Client: The target is nitronate monooxygenase from Hyphomicrobiales, possibly just one domain: MTRSPHWLTSQRLLFQAPIGSIASPDLAVAVCNAGSIGQIAGTWRSTEELRIAIRTIRERTTAPFGVNFVLGFPFEDQLAVALAKGVPIISFLWGDASRYVEQVKAAGAVAIQVVGSTEDAQIAEAAGFDLIVAQGHEAGGHIRGQLGTFVLIPPVRDAVGIPVIAAGGTIVLKKSAK

The starting design is a 70-residue minibinder: SHYSNKKQTAEIEVEEEIDDDGEEVYTVRVYVKDEDDPDDEPELIAVVKLETKELVDQFIKDVYAIYDNN

Structure prediction before any mutation:
């Protein structure tokens, strides 16, 4: 199944929180209704809670939505549920998710890696991710804002050929032909 | 549960930007705070790009309906 470049180039990415009870299905629906891509956290839910959350979203919107996984915590069972339920977008935060790319893409889902450096972006591209979200440290951790998201975007975009979206930015993303 | 929902408050920041095409774009940041822990910092849970002020206004209302019940 091919998702057109249109949604990749005009996407308004939802940045989900790592705490599942806060990032509710209701919020994901609100984001979808606003014309962006809603996401829910998969890491903090049991497999049954995740099935229910996915059903809730589908009952209230036809827009594509995603499930996010935070590396450093167990999520393989939840990932399998999301893929079996046909969730169209899987994103990974706070670590190198290269080992999961083949599983995600084989299920027909778009594989997204959130990165904070050009090196991590190149690793993600080599692993086969479909799209990079570049996120400066100001969005995910309590740190100094020396390298904000906008400073990160040009070097990341120069370093990879796949689309790059700024977390919190709408900087036009162009898919590079190889 | 409903009782858990009374313990969370949303804080929303809106930033107006001009994209590469000269169009206005709105970045909306949603933070949620646990009211039962006054020392807890609000946590960023969503960053959304929206194309119009009308979409922003409606999104803000939807977020407050989810968390604050105000």
């Amino acid at each position: 199944m091919t998702r057109s470049p249109h949604w990749l180039t005009s996407q308004r990415l939802l940045f989900q929180a790592p705490i599942g009870s806060i990032a509710s299905p209701d919020l994901a629906v609100a984001v979808c209704n606003a014309g962006s891509i809603g996401q829910i956290a998969g890491t903090w839910r049991s497999t049954e809670e995740l099935r229910i959350a996915i059903r809730t979203i589908r009952e209230r919107t036809t827009a594509p939505f995603g499930v996010n996984f935070v590396l450093g915590f167990p999520f393989e069972d939840q990932l399998a549920v999301a893929l079996a339920k046909g969730v169209p977008i899987i994103s990974f935060l706070w670590g190198d998710a290269s080992r999961y790319v083949e599983q995600v893409k084989a299920a027909g889902a778009v594989a997204i890696q959130v990165v904070g450096s050009t090196e991590d972006a190149q690793i993600a591209e080599a692993a086969g991710f479909d799209l990079i979200v570049a996120q400066g440290h100001e969005a995910g951790g309590h740190i100094r804002g020396q390298l904000g998201t906008f400073v990160l975007i040009p070097p990341v975009r120069d370093a990879v050929g796949i689309p790059v979206i700024a977390a919190g930015g709408t900087i036009v993303l162009k898919k590079s032909a190889k | 549960s409903h009782y858990s929902n009374k313990k969370q408050t949303a804080e929303i920041e809106v930033e107006e930007e001009i994209d590469d095409d000269g169009e206005e774009v709105y970045t909306v940041r949603v933070y949620v705070k646990d009211e039962d822990d006054p020392d807890d910092e609000p946590e960023l849970i969503a960053v959304v790009k929206l194309e119009t002020k009308e979409l922003v206004d409606q999104f803000i209302k939807d977020v407050y309906a989810i968390y604050d019940n105000n």

How does it sit?

Consultant: Its third strand lies along the target, with I45 making a backbone hydrogen bond to target A17. Just beyond, E51 forms a salt bridge with target R12. L55, F59 and I66, in the binder's first helix, cover the target helix from D26 to A34. All structures and changes in binding here are computed, not measured.

Client: What do I45→Y and I66→T do?

Consultant: They are predicted to be very harmful. Binder I45 nestles against target A17, I22 and L27, and I66 against target D26 and L27. The variant has no reliable placement; a bulky ring and a small polar group may suit this largely hydrophobic patch poorly.

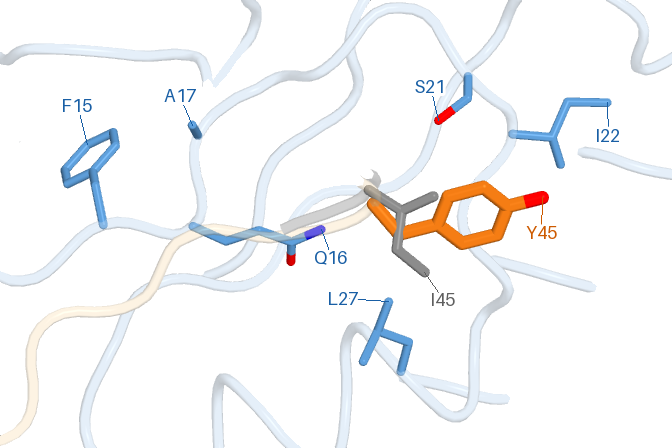
I45→Y near target A17, I22 and L27, with the old side chain gray, the new one orange and target residues blue. Here and below, any dashes link polar atoms that lie close in one sampled model; the discussion ignores those that don't recur across predictions.

Client: And E51→R with I66→N?

Consultant: Predicted affinity falls steeply, and no clear pose emerges. Arginine would put a like charge beside target R12, while asparagine offers target L27 less hydrophobic surface. Either could be responsible.

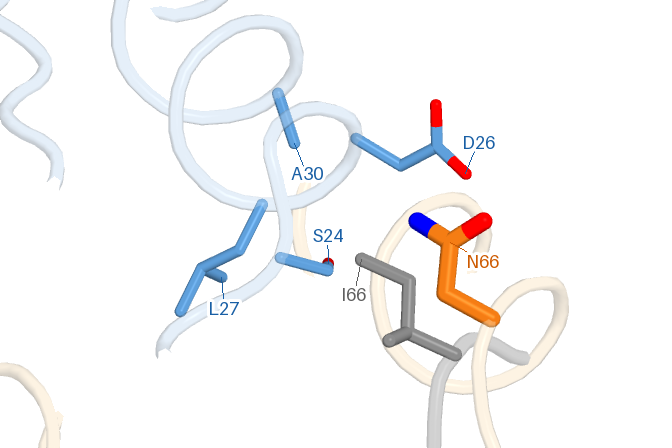
I66→N beside target D26 and L27.

Client: What about Q8→N with Y67→I?

Consultant: That is predicted to be severely damaging, leaving the placement uncertain. First-strand Q8 only grazes target S21 and I22, but helical Y67 hydrogen-bonds to the backbone of target I22. An isoleucine side chain cannot, which may contribute.

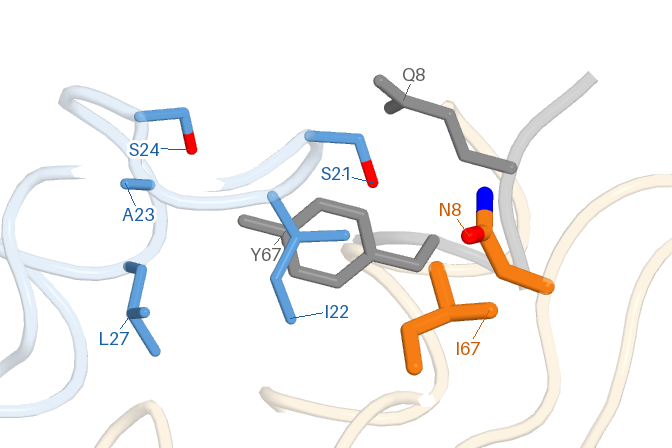
Y67→I and Q8→N near target S21 and I22.

Client: Q8→M with E43→L?

Consultant: These are predicted to be harmless, without gain. The pose shifts, M8 has no lasting contact, and third-strand L43 keeps glutamate's contact with target I19 while adding target H142. The starting design remains the parent sequence, our running best.

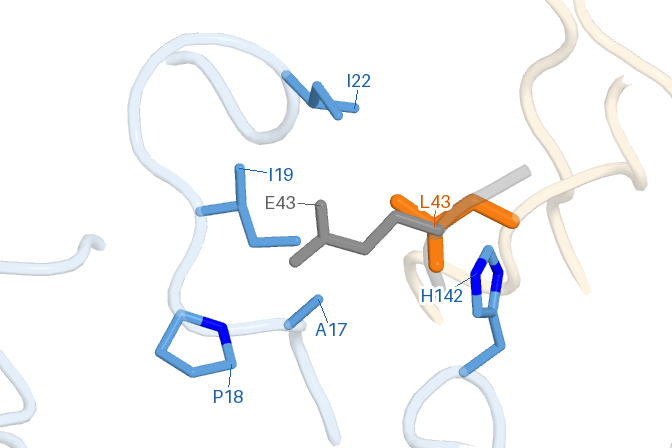
E43→L near target I19 and H142.

Client: And Q8→M with D20→Y?

Consultant: Predicted affinity rises, and both enter the parent sequence. M8 still lacks a partner, but loop position 20, previously unengaged, now meets target F150 and I153, so its aromatic ring is the likelier cause. In the shifted pose, binder D19 and E24 engage target R12, and V47 pairs backbones with target A17, though Y67 loses its hydrogen bond.

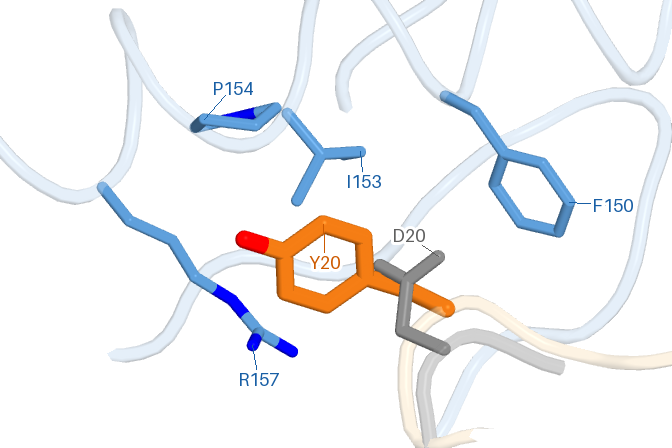
D20→Y near target F150 and I153, with the old binder overlaid on the new pose.

Client: How do E17→K and K49→Y compare?

Consultant: This variant is less likely to bind, by the model. First-strand position 17 newly reaches target F150. Third-strand K49 lies against target L14 and G168 through T170, whereas tyrosine meets target L13, F150, A167 and G168. The binder moves, losing the E24 and V47 backbone bonds, which may outweigh the new contacts.

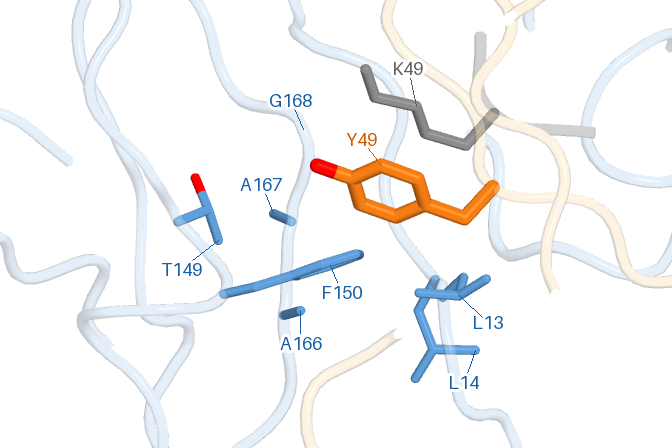
K49→Y among target L13, L14, F150 and G168.

Client: E24→F with V47→Q?

Consultant: The pair is predicted to be harmful. Second-strand E24 has a backbone bond to target R12, which phenylalanine merely brushes. Q47 preserves the pairing with target A17 and reaches target G168, but binder K49 loses its bond to target S36. The lost bonds plausibly explain the decline.

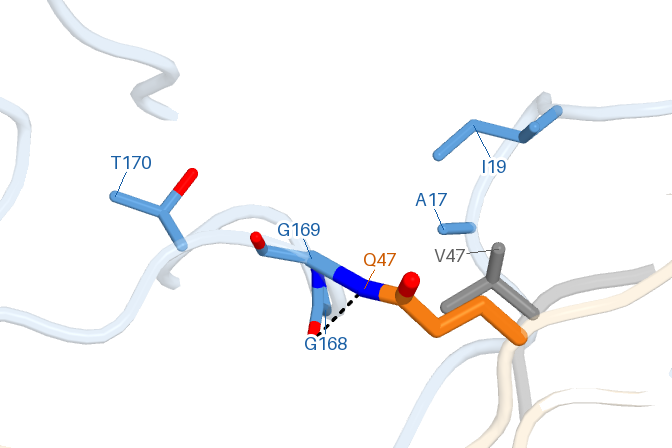
V47→Q near target A17 and G168.

Client: What happens with I45→N and I66→Y?

Consultant: Predicted affinity drops sharply, with no dependable pose. In the parent sequence, I45 touches target I22 and L27, and I66 touches target D26. Asparagine may be too polar, or tyrosine too large.

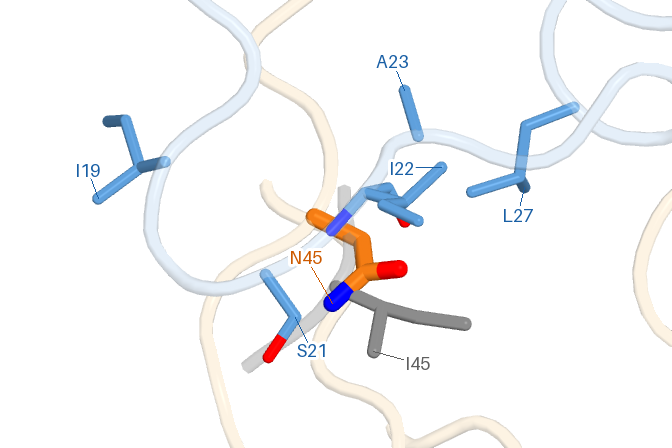
I45→N beside target I22 and L27.

Client: And I45→V with F59→Y?

Consultant: They are predicted to be damaging. V45 still reaches target I22 and L27. Y59 retains target A30, V31 and A34 but loses L27, and the shifted binder gives up bonds to target R12 and S36. Perhaps the added hydroxyl fits that nonpolar face badly, though the shorter valine could also matter.

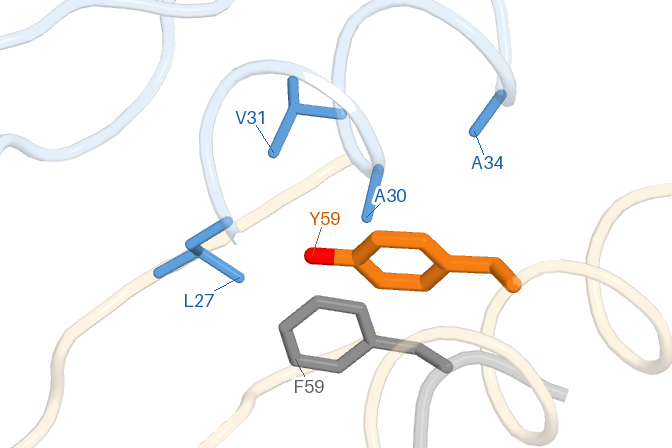
F59→Y against target L27, A30, V31 and A34.

Client: V47→S with D62→E?

Consultant: These are predicted to be tolerated, and the parent sequence stays. S47 keeps the bond to target A17, understandably, since it uses backbone atoms. The longer E62, in the helix, makes fuller contact with target A30 without evident benefit.

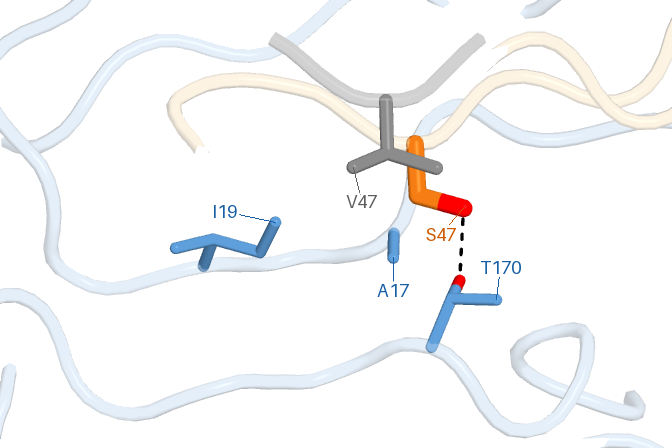
V47→S near target A17 and I19.

Client: What of V25→L with L55→N?

Consultant: This variant is predicted to be advantageous and becomes the parent sequence. Second-strand position 25 skims target R12 and L14 either way. N55 rests against target A34 as leucine does, but also hydrogen-bonds to its backbone, a plausible source of the gain.

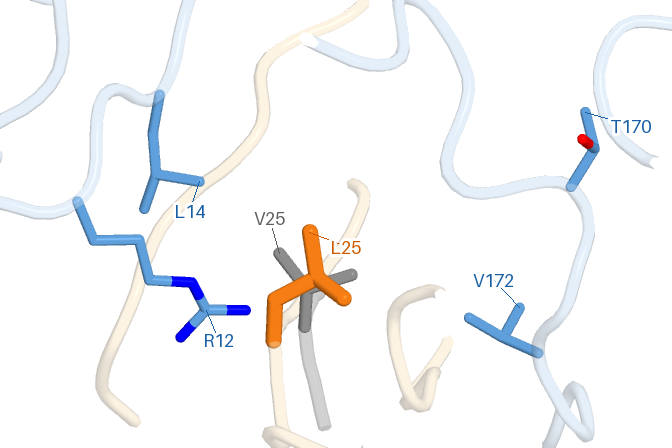
V25→L near target R12 and L14.

Client: V48→I with N55→D?

Consultant: That is far less likely to bind, by the model. D55 loses target A34, perhaps because aspartate lacks asparagine's hydrogen-bond donor. Third-strand position 48 keeps target V31 but trades Q16 for S36. The pose shifts and the E24 and V47 backbone bonds disappear, so extra bulk at 48 may share the blame.

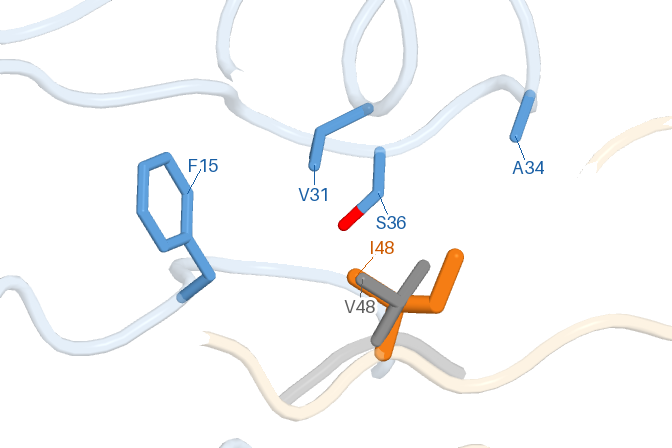
V48→I near target V31 and S36, with the old binder overlaid on the new pose.

Client: How about E17→D with K49→P?

Consultant: Together they are predicted to be helpful, and both are carried forward. Position 17 goes from no stable contact to grazing target G169. Proline, lacking a backbone NH, gives up lysine's backbone pairing with target F15, yet sits against target L14 and F15 and keeps the bond to target S36. Binder E51 regains its salt bridge with target R12. Proline's rigidity may help, but neither substitution is tested alone.

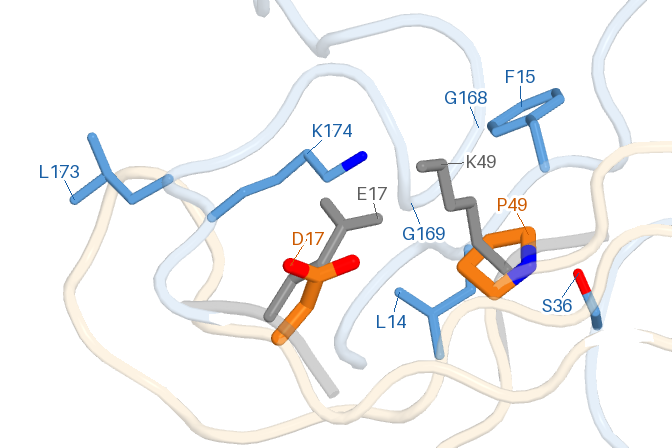
K49→P and E17→D near target L14, F15, S36 and G169.

Client: S4→D with D62→A?

Consultant: Predicted affinity is essentially unchanged, so neither is kept. Loop position 4 has no persistent contact before or after, and position 62 only skims target A30 with either side chain.

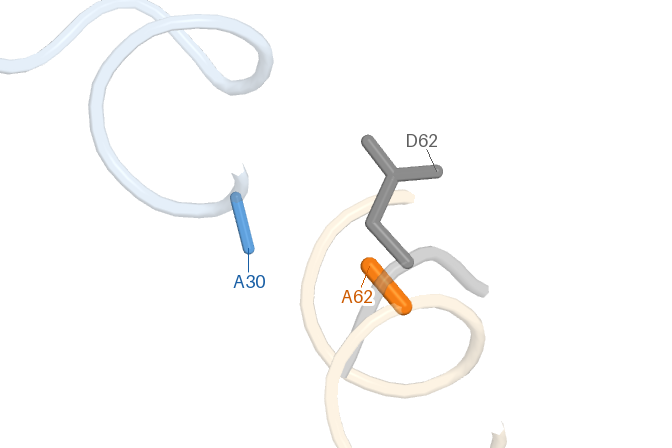
D62→A beside target A30.

Client: And I45→M with V48→T?

Consultant: They are predicted to be harmless, but are not adopted. M45 exchanges target L27 for I22, while T48 keeps target V31 and adds Q16. Methionine stays hydrophobic and threonine matches valine's shape, which may explain the tolerance.

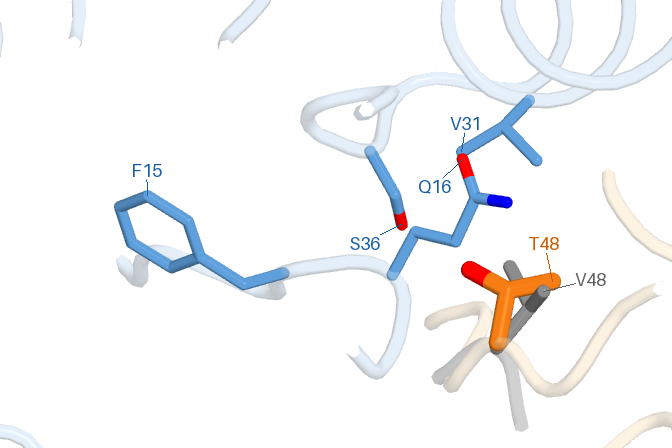
V48→T near target Q16 and V31.

Client: Which design is best overall?

Consultant: The one carrying Q8→M, E17→D, D20→Y, V25→L, K49→P and L55→N. Its modelled interface is confident, and it is predicted to be far more likely to bind than the start: SHYSNKKMTAEIEVEEDIDYDGEELYTVRVYVKDEDDPDDEPELIAVVPLETKENVDQFIKDVYAIYDNN

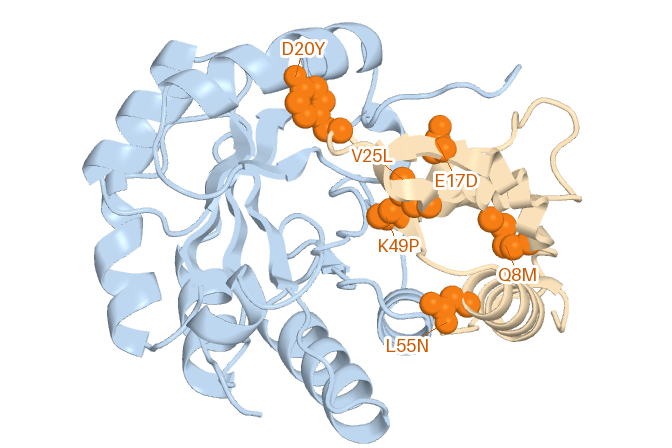
The final complex, with the target pale blue, the binder pale orange and side chains that differ from the start as orange spheres.

Client: So what does this target want?

Consultant: The predictions favor hydrophobic cover for target L27, A30, V31 and A34, supplied by binder I45, V48, L50 and F59, with I66 alongside at target D26. They favor backbone pairing from position 47 to target A17, where valine or serine serves, and proline at 49 against target L14 and F15. Position 55 seems to prefer a hydrogen-bond donor for target A34, and position 20 an aromatic ring, which ends up against target I153, P154 and R157. Acidic residues complement the arginines: binder D19, E23 and E51 for target R12, and D21 for target R157.

Because the substitutions come in pairs, the cautions are inferences. Avoid asparagine or tyrosine at 45, polar replacements for I66, extra bulk at 48 or 59, positive charge at 51, aspartate at 55 and isoleucine at 67. Preserve the backbone bonds to target R12 and A17, whose loss repeatedly accompanies weaker predicted binding.